# Shaping a nanobody against a DUF4440 domain-containing protein

The target, a DUF4440 domain-containing protein: MQKELARRAERSVMDIHDTIQQIYTLPIDDAQNRVAELMSQFRPDFRMLTSQGSWLSYGQVKRFFKNSAGVQPGLRIEISQCETLAIEGSLVAIRYRETHHAKGAATQRVSVAMIDVSTQPARWRYLQERTFNT

The starting nanobody: QVQLQESGGGLVQAGGSLRLSCAGSGRLSRYAIVAWFRQAPGKEREFVSSIQSMNGYTVYRDSVKGRFTIARDNAANAVYLQMNSLKPEDTAVYYCAAFLSNEYEWYWGQGTQVTVSS

In silico complex, binder last:
Amino acid sequence: MQKELARRAERSVMDIHDTIQQIYTLPIDDAQNRVAELMSQFRPDFRMLTSQGSWLSYGQVKRFFKNSAGVQPGLRIEISQCETLAIEGSLVAIRYRETHHAKGAATQRVSVAMIDVSTQPARWRYLQERTFNT
Amino acid sequence: QVQLQESGGGLVQAGGSLRLSCAGSGRLSRYAIVAWFRQAPGKEREFVSSIQSMNGYTVYRDSVKGRFTIARDNAANAVYLQMNSLKPEDTAVYYCAAFLSNEYEWYWGQGTQVTVSS
């Protein structure tokens, strides 16, 4: 049971970043269609703390990705080092590393997310990121 | 926070050319993307073109491919949009924008009007 919840959370981390990569890399009209798919994976009360210390709401995340459709062709996002930290009911806390590869450069983030895995798709409640260079 | 200033807008006849410039208060090359967007009256703001700072990769909206060229001049700390073969449907306010992915924020200029008469 708990192994299944952890596996659902890790799959959600992979799936959401596949959708984000599509938003950045597909032709603009196709990328815009992926924004709705992305936002379906967040709870309406979702919020995140960015590496710069800013809080972002569901609506701010939506607006950011709507404006970002198709602007980074060739970007590849790699997820690694997933670690389940805690499980409480259907809520899973998971940490992971996120590497963005663009021609000639890479940046990295380490994140903690709280993901509600009671639904399909799973829905993210919280995200905190820290960005650093490699 | 970068402050962006567009210039080069104006009135031009169909088939004509304009070159838009975007200058920043700080180094534009520190932003992952510098882009041009446009907004016609009564319409949503739409993407036109972008250039990636690290590698010079460019993206164009399909309707402007072959007519518009985005370029960066690091020495001048500027990004340009060369617009050729202009059409009345290109009439809009053109905005320069800069993007930092780790802040999840686009920074916008004030806009410059481009009007293409038939």

The target site has a hydrophobic patch (Met48, Leu56, Phe64, Phe65), a loop carrying Val71, Gln72 and Pro73, and polar strand residues Arg109, Glu129 and Thr131. The nanobody's CDR3 covers the patch and strands, while CDR1 and CDR2 meet the loop. Numbering is sequential along each chain, with no antibody scheme applied.

All structures and effects on binding here are computed, and none has been tested experimentally.

## CDR3 at the patch and strands

Following p.Tyr104Gln, the target is predicted to be bound far worse than by the starting design, which remains the current lead. Tyr104 rests against the target's Met48, Leu56, Phe64, Phe65 and Glu129 and hydrogen-bonds to Arg109 and Glu129. Glutamine keeps only Phe64 and Arg109 as partners, suggesting that a flexible amide cannot fill the ring's space.

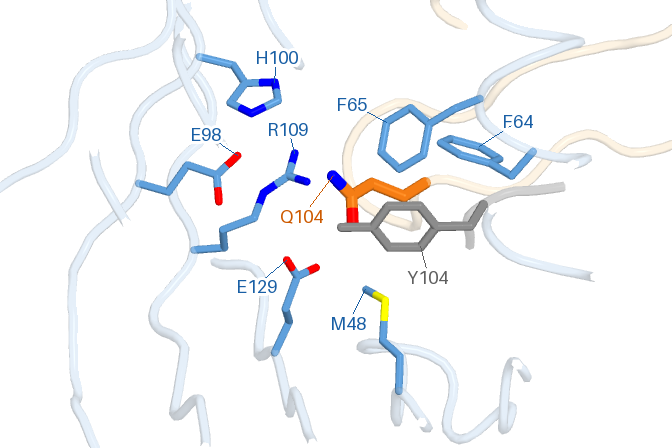
The p.Tyr104Gln swap, old side chain gray and new orange, with target residues in blue, including Met48, Phe64, Arg109 and Glu129. These views use one predicted model apiece and draw its polar contacts as dashes; the text follows the consensus of the predictions, so the two can differ.

If p.Glu103Arg is tested, it should come out behind the current lead. Both side chains lie against the target's Gln52, so the contacts do not explain the loss. Reversing the charge may be unfavorable in a loop that approaches the target's Arg109.

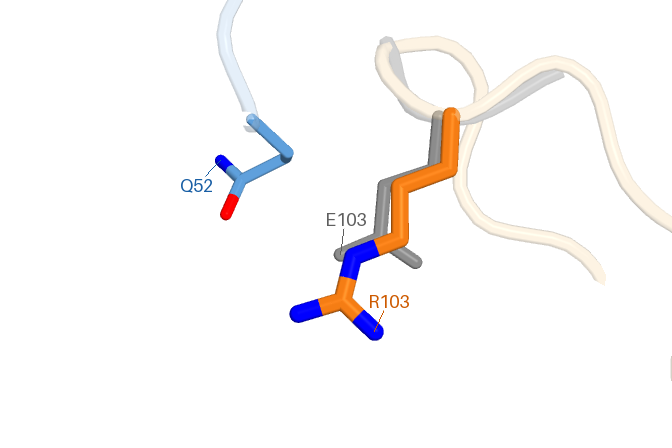
The p.Glu103Arg swap with target Gln52.

Given p.Asn102Thr, the model expects essentially unaltered binding, and the swap is not kept. Threonine meets the target's Thr131 as asparagine does, so either small polar residue appears to serve.

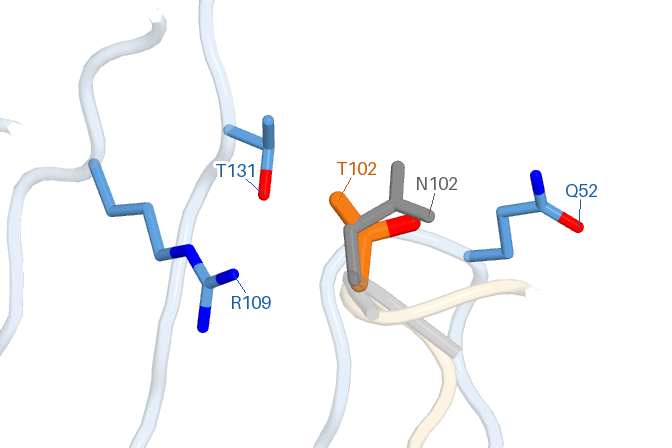
The p.Asn102Thr swap with target Gln52, Arg109 and Thr131.

## CDR2 at the target loop

With p.Gln52Leu, the binder's predicted affinity falls. Its Gln52 hydrogen-bonds to the backbone of the target's Pro73, whereas leucine has no polar side-chain group and only grazes target Gln72. Binder Tyr57 also loses contact with Pro73. This position seems to need a polar tip.

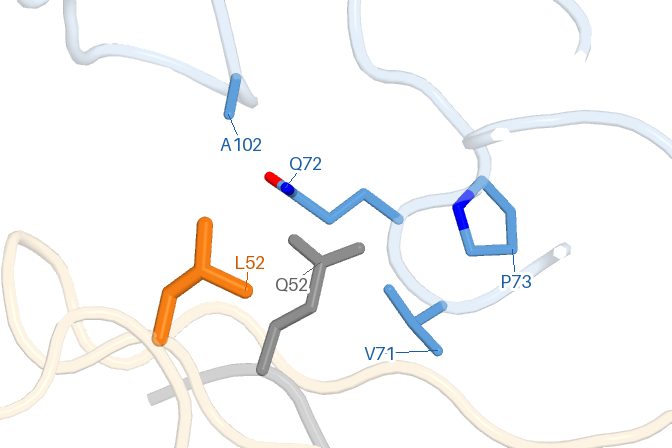
The p.Gln52Leu swap with target Val71, Gln72 and Pro73.

## CDR3 around target Arg109 and Phe64

For p.Ser101Phe, modeled binding deteriorates sharply relative to the current lead. Serine's hydrogen bond to the target's Arg109 disappears, and the phenyl ring offers only glancing contact with Gln72 and Arg109 in return.

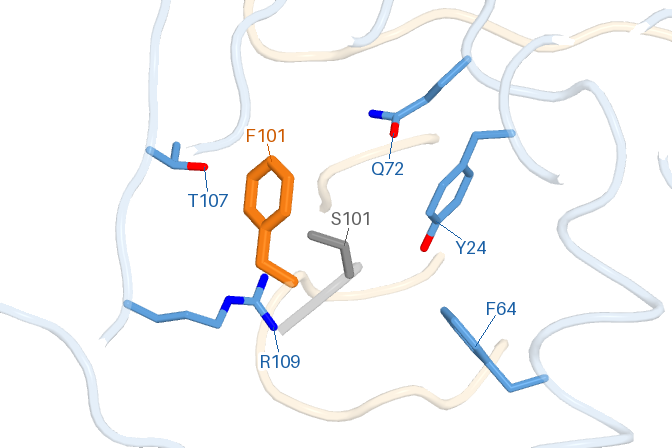
The p.Ser101Phe swap with target Tyr24, Phe64, Gln72 and Arg109.

Upon p.Ser101Tyr, the complex is predicted to form less readily. Tyrosine also gives up the Arg109 bond, but it lies against the target's His100 and hydrogen-bonds to it. That partial compensation may be why this mutant suffers less than the phenylalanine one.

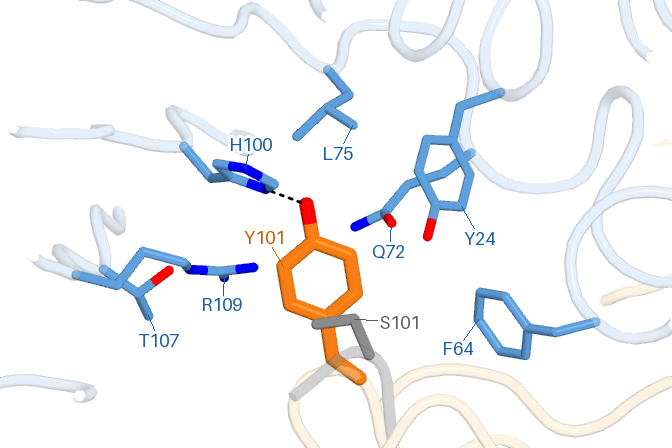
The p.Ser101Tyr swap with target Gln72, His100 and Arg109.

Following p.Tyr104Trp, the target is expected to be bound worse than by the current lead, still the starting design. Tryptophan retains tyrosine's packing partners and the Glu129 hydrogen bond, and adds the target's Val61 and Leu127, but loses the bond to Arg109. Extra hydrophobic contact apparently cannot replace tyrosine's fit and hydroxyl.

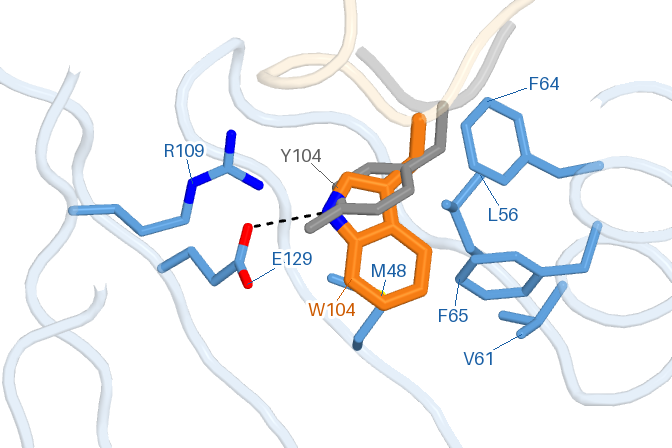
The p.Tyr104Trp swap with target Met48, Val61, Phe64, Arg109 and Glu129.

If p.Leu100Asp is tested, it should come out ahead, and this mutant becomes the current lead. Leucine has no lasting target contact, and aspartate merely brushes the target's Phe64. Binder Ser101 now bonds to target Arg109 through its backbone instead of its side chain, while binder Gln52 loses its bond to Pro73. Direct contacts hardly explain the gain; the negative charge may suit Arg109's surroundings or alter the loop's shape.

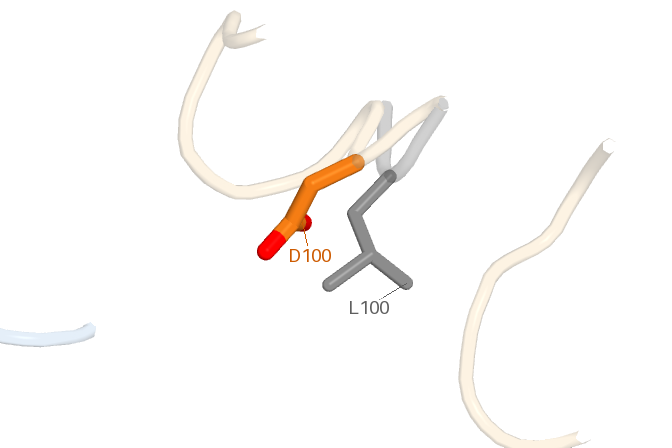
The p.Leu100Asp swap, with no target residue near enough to draw.

Given p.Ser101Asp, the model expects binding much like that of the current lead, so serine stays. Aspartate preserves the backbone bond to the target's Arg109 and adds a salt bridge to it. The cost of stripping water from the charges may cancel their attraction.

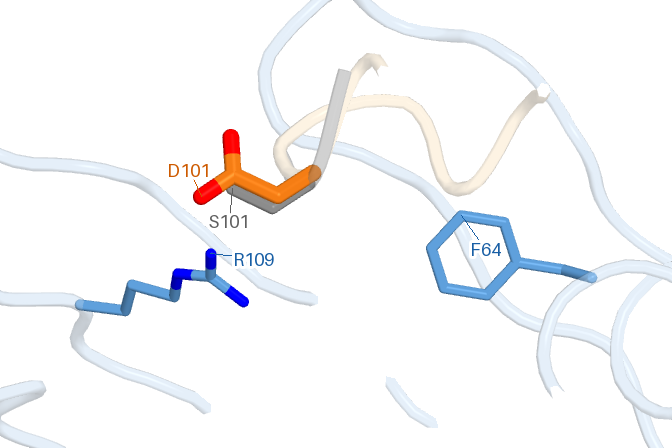
The p.Ser101Asp swap with target Phe64 and Arg109.

When p.Asp100Arg modifies the binder, its computed affinity falls. Arginine finds no stable partner, and three nearby contacts vanish: binder Phe99 with target Tyr24, binder Ser101 with target Arg109, and binder Glu103 with target Thr50. Position 100 seems to act through its neighbors.

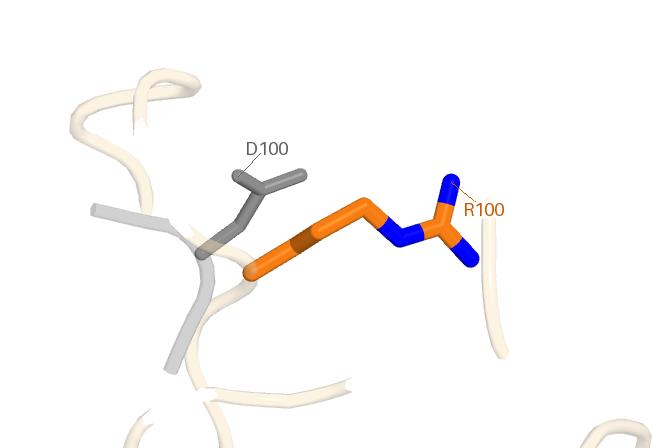
The p.Asp100Arg swap, with no target residue within drawing range.

For p.Asp100Tyr, predicted binding deteriorates, and Asp100 is retained. Tyrosine makes no persistent target contact either. Binder Ser101 loses its bond to target Arg109, and binder Glu103 its bonds to target Thr50 and the Gln52 backbone. Since a neutral residue also does harm, repulsion of a positive charge is unlikely to be the whole explanation.

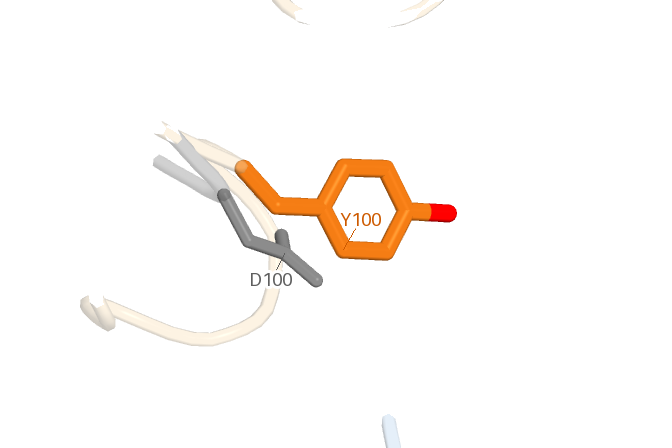
The p.Asp100Tyr swap, with no target residue close enough to show.

Upon p.Asn102Asp, the complex is predicted to form about as readily, and asparagine stays. Both residues touch and hydrogen-bond to the target's Thr131, and aspartate adds a salt bridge with Arg109. Once again, an extra ion pair with this arginine brings no clear benefit.

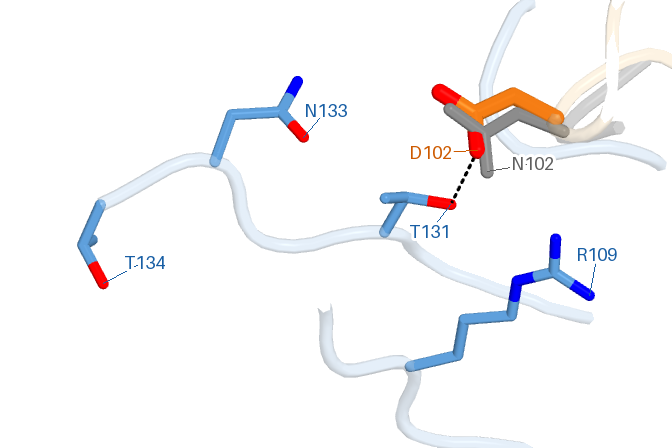
The p.Asn102Asp swap with target Arg109, Thr131 and Asn133.

Following p.Phe99Trp, the target is predicted to be bound better, and this mutant, which also carries Asp100, becomes the current lead. Phenylalanine contacts the target's Tyr24 and Phe64. Tryptophan keeps both, extends to Ser68, Val71 and Gln72, and hydrogen-bonds to Ser68. Its larger ring and NH donor plausibly suit this partly polar surface.

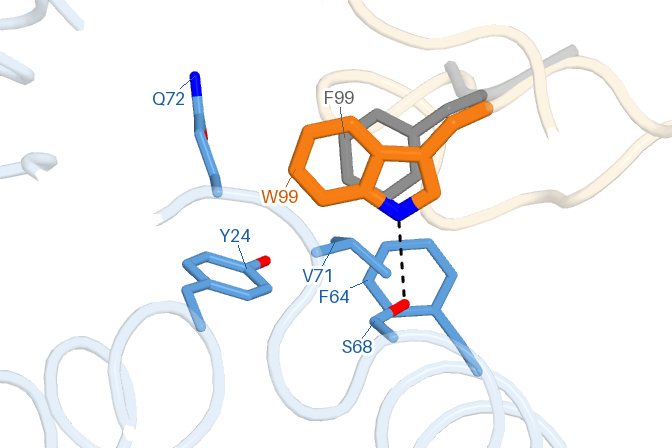
The p.Phe99Trp swap with target Tyr24, Phe64, Ser68, Val71 and Gln72.

If p.Ser101Thr is tested, it should fall behind the current lead. Threonine keeps the backbone bond to the target's Arg109 and adds one from its side chain, so the contacts do not account for the result. Its branched side chain may strain the loop.

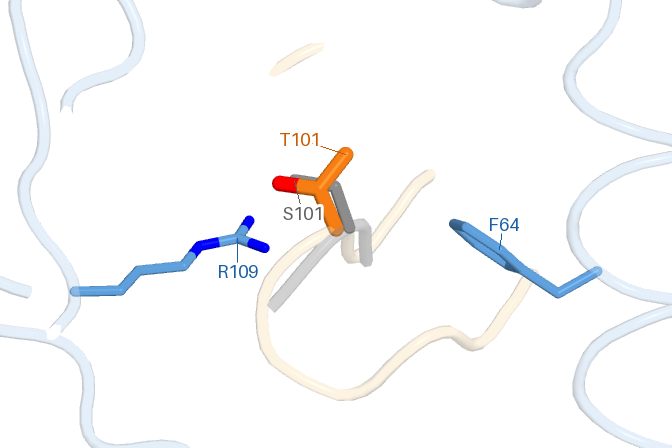
The p.Ser101Thr swap with target Phe64 and Arg109.

## CDR2 and CDR1 around target Gln72

Given p.Gln52Glu, the model expects improved binding, and the swap joins the current lead. By now the binder's Gln52 only skims the target's Val71, Gln72 and Pro73, whereas glutamate settles against Gln72 and hydrogen-bonds to it. A carboxylate is a good acceptor for an amide's hydrogens, which fits the polar preference suggested by the leucine mutant.

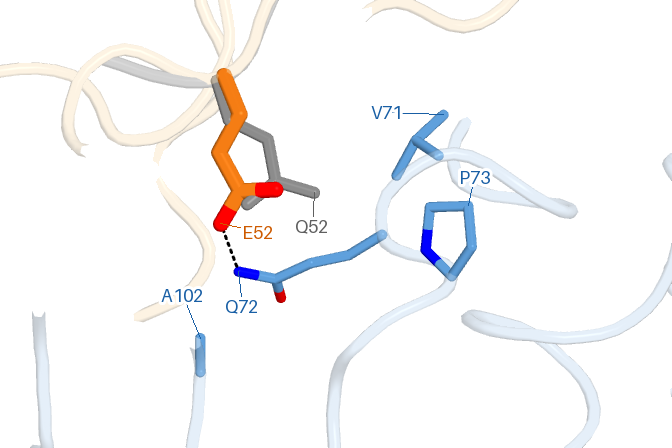
The p.Gln52Glu swap with target Val71, Gln72 and Pro73.

With p.Ile33Gly, predicted affinity holds roughly steady, and isoleucine is kept. Glycine gives up the contacts with the target's Val71 and Gln72, but binder Ser50 gains a bond to the Val71 backbone and binder Asn55 meets target Lys103. Binder Trp99 trades its Tyr24 and Ser68 contacts for a hydrogen bond to Gln72. These gains and losses may balance.

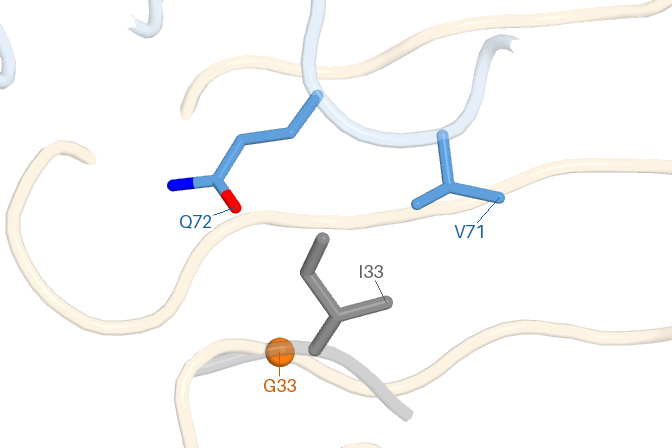
The p.Ile33Gly swap with target Val71 and Gln72.

## The whole interface

The best design overall is p.Gln52Glu/p.Phe99Trp/p.Leu100Asp, predicted to bind far better than the starting nanobody, with a confidently modeled interface.

Its sequence: QVQLQESGGGLVQAGGSLRLSCAGSGRLSRYAIVAWFRQAPGKEREFVSSIESMNGYTVYRDSVKGRFTIARDNAANAVYLQMNSLKPEDTAVYYCAAWDSNEYEWYWGQGTQVTVSS

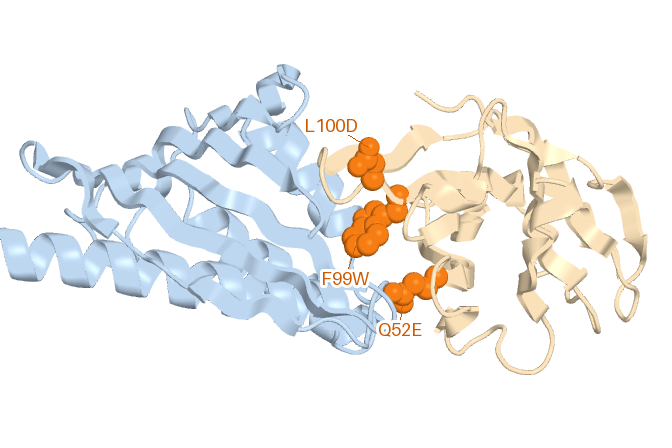
The final complex, target pale blue and binder pale orange, with the side chains of p.Gln52Glu/p.Phe99Trp/p.Leu100Asp as orange spheres.

The predictions favor an aromatic CDR3 core around the target's Phe64. Binder Tyr104 covers the hydrophobic patch while bonding to target Arg109 and Glu129, and binder Trp99 reaches from Tyr24 to Gln72. The binder's Trp106 and framework residues Phe37, Phe47 and Trp108 add contacts, though none is varied here.

Around that core, the predictions favor acidic side chains at binder positions 52, 100 and 103, and a small one, serine or aspartate, at 101. Position 102 accepts asparagine, threonine or aspartate, and 33 tolerates glycine. They disfavor glutamine or tryptophan at 104, aromatic rings or threonine at 101, leucine at 52, arginine at 103, and leucine, arginine or tyrosine at 100. An added hydrogen bond or salt bridge to the target's Arg109 is not, by itself, a reason to expect tighter binding.